# Editing an antibody Fv against DivK

The target is the bacterial polar-differentiation response regulator DivK: MFDLPRDLLKGWDIAVIDDEEDSLLVAQVILDEYGATTHTASNGEEGLEIIRRVKPRFVISDLSMPVLDGWGLINKMQNDPVLKDIPAIALTAHAMVGDRDRAVAMGFHNYLTKPLTVETFIQDLVNLLIDIPELAEELNI

The starting Fv, with VH and VL each numbered sequentially: VH: QVQLQESGPGLVAPSQSLSITCTVSGFSRTSYIINWVRQPPGKGLEWLGMIFYYGTTYYNSALKSRLSISKDNSKSQVFLKMNSLHTDDTARYYCARIRPGALDYWGQGTTVTVSS VL: DIVLTQSPASLSASVGETVTITCRASGNIENFLAWYQQKQGKSPQLLVYYSSSLADGVPSRFSGSGSGTQYSLKINSLQPDDFGSYYCQHLDEGLTFGGGTKLEIK

A model of the two together, with the target as the first chain:
């Protein structure tokens, strides 16, 4: 039951990588509404280029994507000394027990379940961010 | 530089409990996963369990009833407790960090001998 | 509940030879497999992760390969410093190690 301020993410660059246009649109509209600058990509290679250029505060990435999938993306980020500390949140269609733990063990900091909805996305995201100490300290709540 | 250091009792009597502390340093962030692995003399590696930064734990199913892993994030410490020791628990005990999907940093390990 | 079967359990080879150690998984592990080297008296050291990615500082004469249920570690031009034990490892909700391969140089 949080009244979230509209400047919650002010000054943050956020990268969102997903090959599904609806997911990108929901994320971009909502994150921008809360003060972020959202950068979008439709595959892991485009995403990686954006991440290198922008150095976002955190990344949201789908796991299943063409060209370079989410597993390949997180592997390349972890191998890059500049990018390895940027938090990443996985998007998954699976809500099964252990899906978060596997994603986290592979280098993601947490996960969100698809589909993303305008009604719940920002609150679901905040609930994840407060479990990531590096990000929780800087939220404008 | 990331460092992991185990601190344990050395010698423990059978039927007693083992407690080992893993102290973690050199991370730029605190969202890490620590694993415990042991190696009996002359034998292979045996995974014991792990703890995620948000507190979720997993254990080796064969040892689960005797194991407990906990952490204190404010001290950057992870703790392993094993109850009801017997001589087969004599081993070198390691803590190690997982990333991505592999144990990329290992402590030097601490030897625990279970003997009467 | 994935089981990893390493082969061979032990291996003797001469300096300069190329050796291959295999790790078979009881089910598809989607390249989530790592290889470790352990020299006598030392902690294990990561060699390969995600099936084929070399860890920092690992010589290029080491290489990992495989997919699905079959994975291999190859050591080209074996050096005296390469003897020791080698382990494969898979991550799922927990970790599983293979039984190990002891490499002795003759």
């Amino acid at each position: 039951m949080f009244d979230l301020p509209r400047d919650l993410l002010k000054g943050w660059d956020i990268a969102v990588i997903d090959d599904e246009e609806d997911s990108l649109l929901v994320a971009q509209v909502i994150l921008d509404e809360y003060g972020a600058t959202t950068h979008t990509a439709s595959n892991g290679e485009e995403g990686l280029e954006i991440i290198r250029r922008v150095k976002p505060r955190f990344v949201i990435s789908d796991l299943s994507m063409p060209v370079l999938d989410g597993w390949g993306l997180i592997n390349k980020m972890q191998n890059d000394p500049v990018l390895k500390d940027i938090p990443a949140i996985a998007l998954t269609a699976h809500a099964m027990v252990g899906d978060r733990d596997r994603a986290v063990a592979m280098g993601f900091h947490n996960y969100l379940t698809k589909p993303l909805t305008v009604e719940t996305f920002i609150q679901d995201l905040v609930n994840l961010l407060i479990d990531i100490p590096e990000l929780a300290e800087e939220l404008n709540i | 530089q990331v460092q992991l250091q185990e601190s344990g009792p050395g010698l423990v009597a059978p039927s007693q409990s083992l407690s080992i502390t893993c102290t973690v340093s050199g991370f730029s962030r605190t969202s890490y996963i620590i694993n415990w692995v042991r190696q009996p003399p002359g034998k292979g590696l045996e995974w014991l369990g792990m703890i995620f930064y948000y507190g979720t734990t997993y254990y080796n199913s064969a040892l689960k009833s005797r194991l407990s892993i906990s952490k204190d994030n404010s001290k950057s410490q992870v703790f392993l407790k094993m109850n009801s020791l017997h001589t087969d628990d004599t081993a070198r005990y390691y803590c190690a960090r997982i990333r991505p999907g592999a144990l990329d940093y290992w402590g030097q390990g601490t030897t625990v001998t279970v003997s009467s | 509940d994935i089981v990893l079967t390493q082969s061979p359990a032990s291996l003797s080879a001469s300096v300069g030879e190329t050796v291959t150690i295999t790790c078979r998984a009881s089910g598809n592990i989607e390249n989530f497999l790592a290889w470790y080297q352990q020299k006598q008296g030392k902690s294990p050291q990561l060699l390969v992760y995600y099936s084929s990615s070399l860890a920092d500082g690992v010589p290029s004469r080491f290489s990992g390969s495989g997919s699905g249920t079959q994975y291999s570690l190859k050591i080209n031009s074996l050096q005296p410093d390469d003897f020791g034990s080698y382990y494969c490892q898979h991550l799922d909700e927990g970790l599983t190690f293979g039984g190990g391969t002891k490499l002795e140089i003759k």

All structures and binding outcomes here come from computation, not measurement.

## The H109 loop and the helical face

The first candidate combines VH S31F and VH Y53W, and predicted binding is about unchanged. Originally, VH S31 hydrogen-bonds to DivK H109, and VH Y53 to that residue's backbone. Both new rings rest against H109 instead, and the tryptophan also reaches DivK V104. Packing may make up for the lost bonds, but the starting design remains the running best.

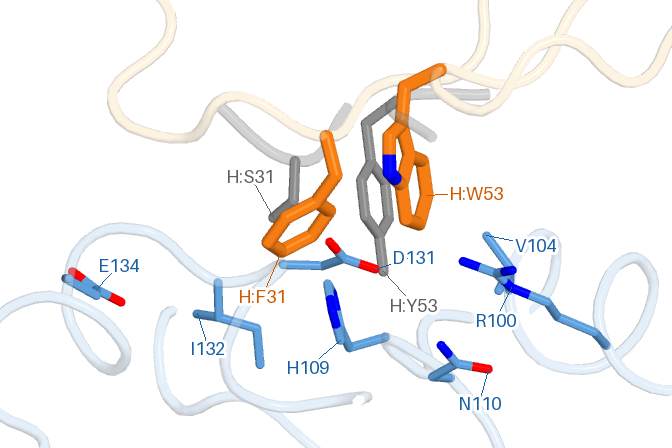
VH S31F and VH Y53W near DivK V104 and H109, with old side chains gray, new ones orange and target residues blue. Only one of the repeated predictions is pictured each time, with dashes for its possible hydrogen bonds; the text counts only contacts that most of the models share.

VH G101D with VL Y49P gives a far poorer predicted binder. VH G101 in CDR-H3 normally forms a backbone hydrogen bond with DivK A105, while framework residue VL Y49 bonds to DivK N79. This candidate cannot be placed reliably, but aspartate could crowd the close backbone approach, and proline lacks tyrosine's hydroxyl.

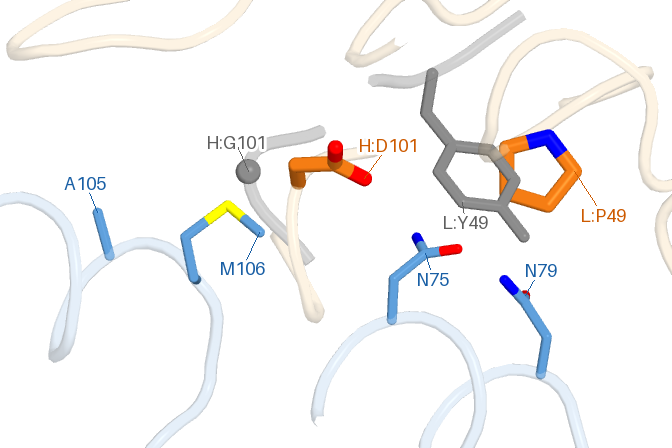
VH G101D and VL Y49P with DivK N75, N79, A105 and M106.

With VH P100A and VL E93N, the predicted effect is positive. The proline lay against DivK Q78 and M106. Alanine keeps the Q78 contact and adds a backbone hydrogen bond to DivK A105, plausibly because it has the amide hydrogen that proline lacks. VL Y50 picks up M106, while VH I33 loses A105. VL position 93 only grazes the target before and after, though neither edit is tested alone. Both carry forward in the new running best.

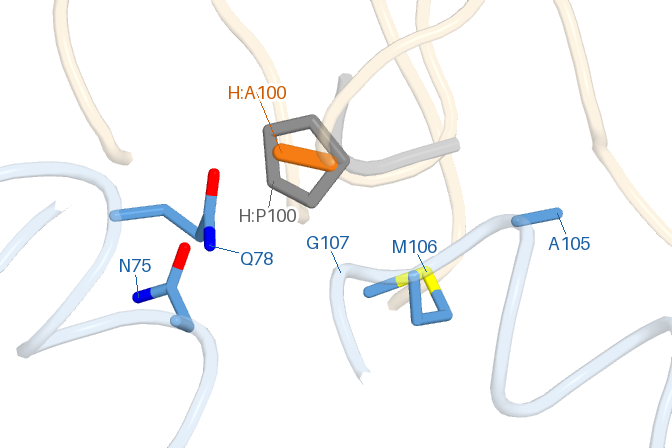
VH P100A beside DivK Q78, A105 and M106.

## Around V104 and W71

A candidate carrying VH I33Y and VL L54T is predicted to bind much worse. VH I33 sits against DivK V104, whereas VL L54 merely brushes DivK N79. No dependable complex emerges, so the cause is uncertain, but tyrosine may be too bulky for the isoleucine's place.

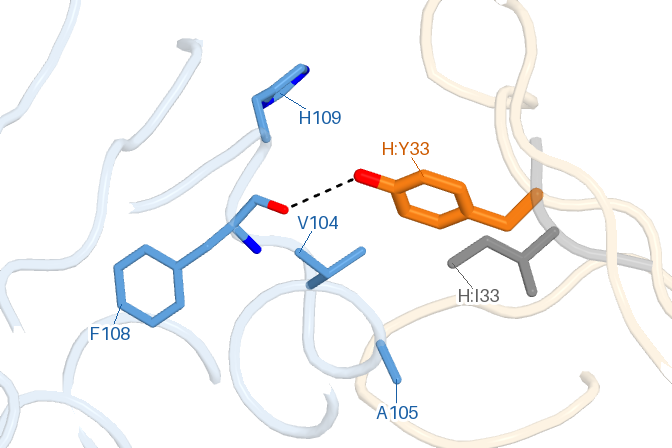
VH I33Y near DivK V104, A105 and H109.

Pairing VL F32R with VL N93E has a strongly negative predicted effect. VL F32 in CDR-L1 covers DivK W71, R102 and M106, and the candidate finds no convincing binding mode. Since E93 simply restores the starting residue, suspicion falls on the arginine, which replaces a nonpolar ring with a positive charge near DivK R102.

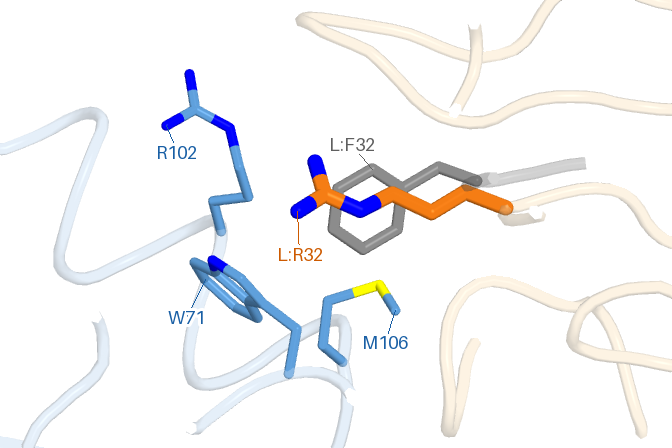
VL F32R with DivK W71, R102 and M106.

## The VH loops along D101 and H109

VH R29N plus VH F52V is a much poorer predicted binder. VH R29 offers a salt bridge to DivK E134 and a hydrogen bond to the DivK D85 backbone, while VH F52 lies across DivK D101, V104 and A105. The candidate's position is unresolved, and either lost charge or lost aromatic surface could be responsible.

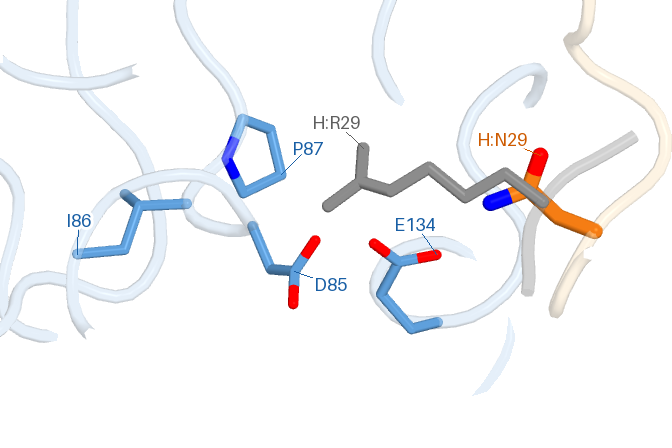
VH R29N near DivK D85 and E134, with the variant overlaid on the earlier design's pose.

For VH Y54V and VH Y58F, predicted binding is far worse. Both CDR-H2 tyrosines hydrogen-bond to DivK D101, and VH Y54 also leans on DivK R100, D101 and V104. The model cannot settle on a complex. Neither replacement has a hydroxyl, so the carboxylate probably loses its partners.

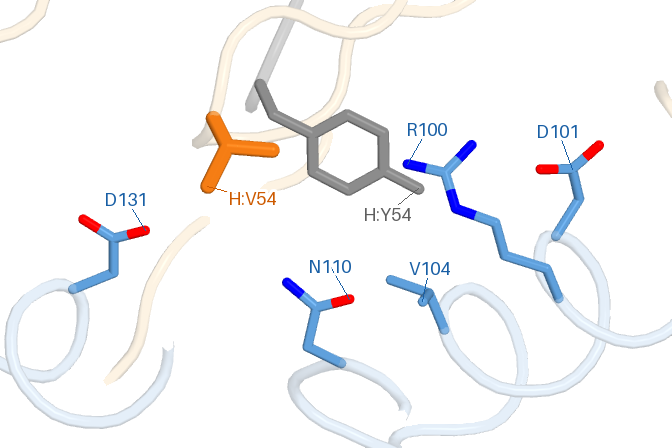
VH Y54V with DivK R100, D101 and V104.

The next candidate, VH Y53R with VL S53Y, is also predicted to bind far worse. The original residues hydrogen-bond to the DivK H109 backbone and to DivK N75, respectively, and the new contacts cannot be read with confidence. Arginine may be a poor substitute for a ring, or tyrosine may overfill the serine's space.

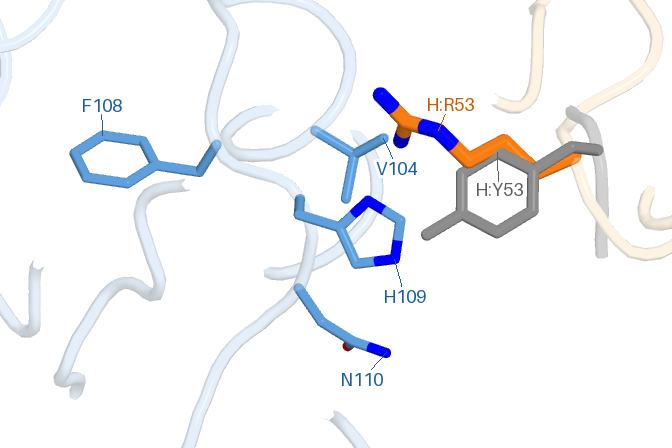
VH Y53R near DivK V104 and H109, with the variant overlaid on the earlier design's pose.

Editing CDR-H1 with VH S31N and VH I33W has a large negative predicted effect. Asparagine turns a glancing H109 contact into packing, and tryptophan meets DivK D101 and A105 in place of V104. Meanwhile, VH F52 loses those same two residues, and VH R29 trades its E134 salt bridge for a bond to the DivK G107 backbone. The big ring seems to displace its neighbor, consistent with the suspected crowding by tyrosine here.

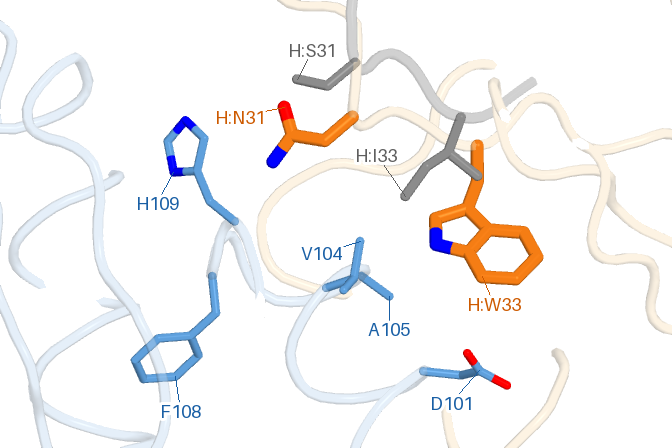
VH I33W and VH S31N with DivK D101, V104, A105 and H109.

## The rim and the VL side

VH Y53P together with VL Y50L makes a far poorer predicted binder. Proline gives up the H109 backbone bond and has no lasting target contact. Leucine retains DivK M106 but loses the tyrosine's contacts with DivK W71 and N75. Salt bridges from VH R29 to DivK E134 and VL D56 to DivK K84 also disappear, suggesting a broadly loosened interface.

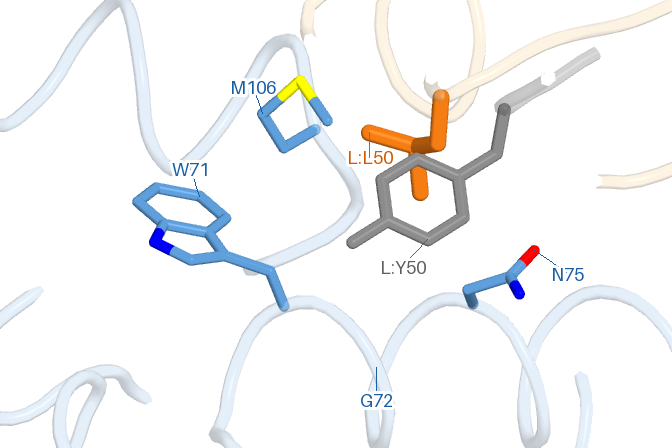
VL Y50L with DivK W71, G72, N75 and M106.

The candidate with VH S31R and VH T56K is predicted to bind better. Where serine only skimmed H109, arginine reaches the backbone of DivK D131 and hydrogen-bonds to it. Lysine, like the threonine before it, stays marginal near DivK D101, although added positive charge may suit this acidic target. VH Y53 gains packing on DivK V104 and VL L91 on DivK R102, while VH Y54 loses R100 and VL D56 its K84 salt bridge. The pair shares the credit, and this becomes the running best.

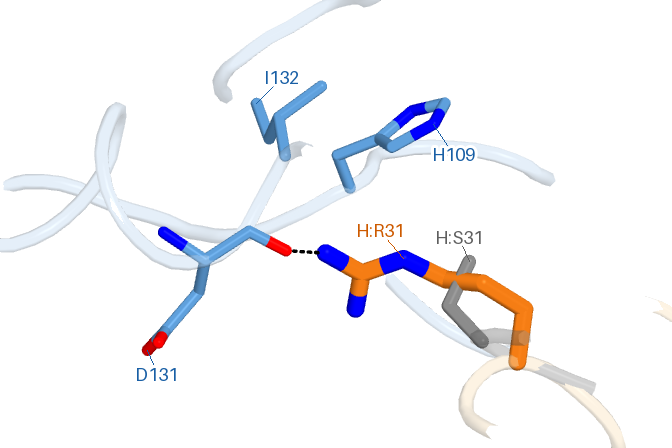
VH S31R with DivK H109, D131 and I132.

VH K56S and VL S53T have a negative predicted effect. Serine remains marginal at DivK D101. Threonine preserves the N75 hydrogen bond and adds packing on DivK N79, but VL Y49 loses its own packing there, and VL L91 loses R102. The extra methyl may nudge the VL loops, though the lost lysine could also matter.

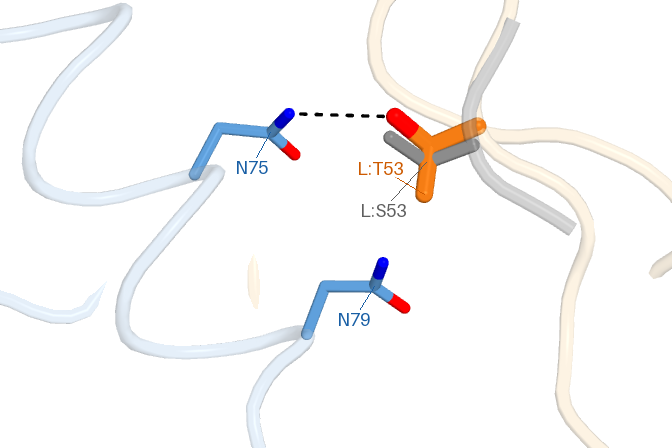
VL S53T beside DivK N75 and N79.

## Around A105 and M106

Combining VH R31G and VH G101R gives a much poorer predicted binder, with no trustworthy placement. Glycine at 31 cannot reach the D131 backbone, and arginine at 101 puts bulk where the loop bonds to DivK A105. Together with the earlier aspartate, this hints that position 101 has little room, whatever the charge.

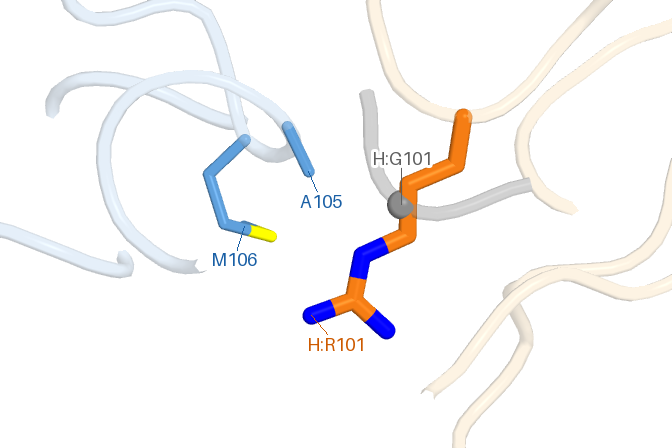
VH G101R beside DivK A105 and M106.

With VH K56S and VL L91F, the predicted effect is roughly neutral. Phenylalanine keeps leucine's contacts with DivK R102 and M106 and adds A105, while serine again only grazes D101. VH I33 regains A105, but VH A100 loses Q78. The changes may offset each other, and the running best stays.

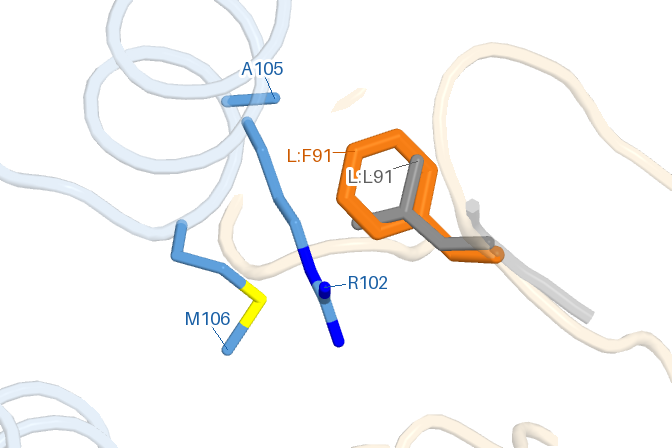
VL L91F with DivK R102, A105 and M106.

VL Y50L alongside VL S53T is predicted to bind far worse. VL Y50 spans DivK W71, G72, N75 and M106, of which leucine keeps only N75. Threonine now loses the N75 hydrogen bond, and VH R31 loses its bond to D131. Both candidates with this leucine fare badly, suggesting that the broad ring matters.

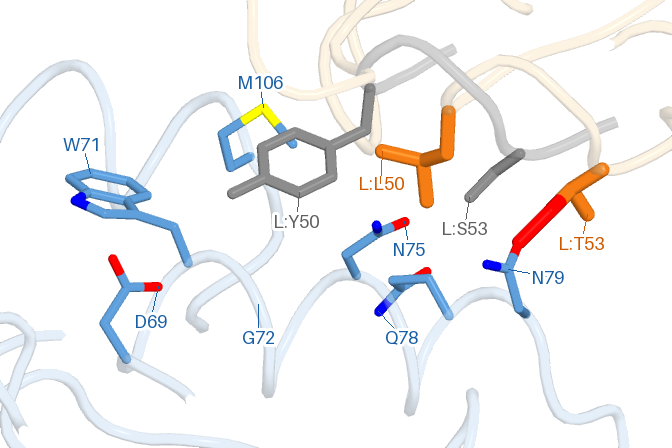
VL Y50L and VL S53T with DivK W71, G72, N75, N79 and M106.

## The whole interface

The best design overall carries VH S31R, VH T56K, VH P100A and VL E93N: VH: QVQLQESGPGLVAPSQSLSITCTVSGFSRTRYIINWVRQPPGKGLEWLGMIFYYGKTYYNSALKSRLSISKDNSKSQVFLKMNSLHTDDTARYYCARIRAGALDYWGQGTTVTVSS VL: DIVLTQSPASLSASVGETVTITCRASGNIENFLAWYQQKQGKSPQLLVYYSSSLADGVPSRFSGSGSGTQYSLKINSLQPDDFGSYYCQHLDNGLTFGGGTKLEIK

It is predicted to bind far better than the start, with moderate confidence in the modelled interface.

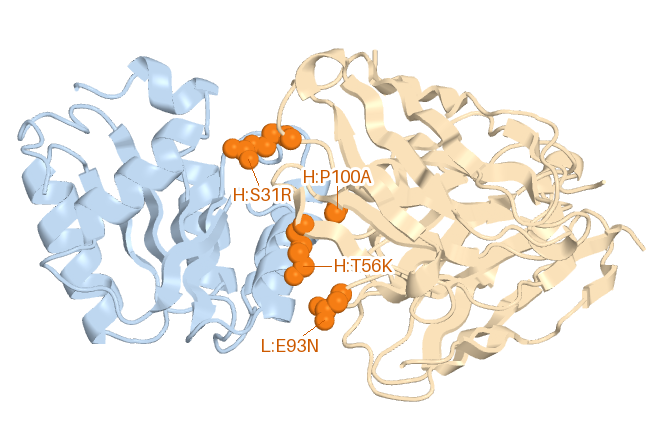
The final complex, with DivK pale blue, the Fv pale orange and side chains that differ from the start as orange spheres.

Since every candidate pairs edits, preferences at single positions are inferences. The predictions favor small residues at VH 100 and 101, whose backbones bond to DivK A105, and aromatic cover over the helical face: VL F32 and Y50 on DivK W71 and M106, and VH F52 and Y53 around DivK V104. VH 33 appears to suit a compact hydrophobe, while VL 91 accepts leucine or phenylalanine.

Around that core, the predictions favor hydroxyls from VH Y54 and Y58 for DivK D101, VL S53 for DivK N75 and VL Y49 for DivK N79. VL E30 supplies an acid for DivK R102, and arginine at VH 31 reaches the DivK D131 backbone. They argue against bulk at VH 33 or 101, positive charge at VL 32, proline at the contact tyrosines, and trading the interface rings for smaller aliphatic side chains.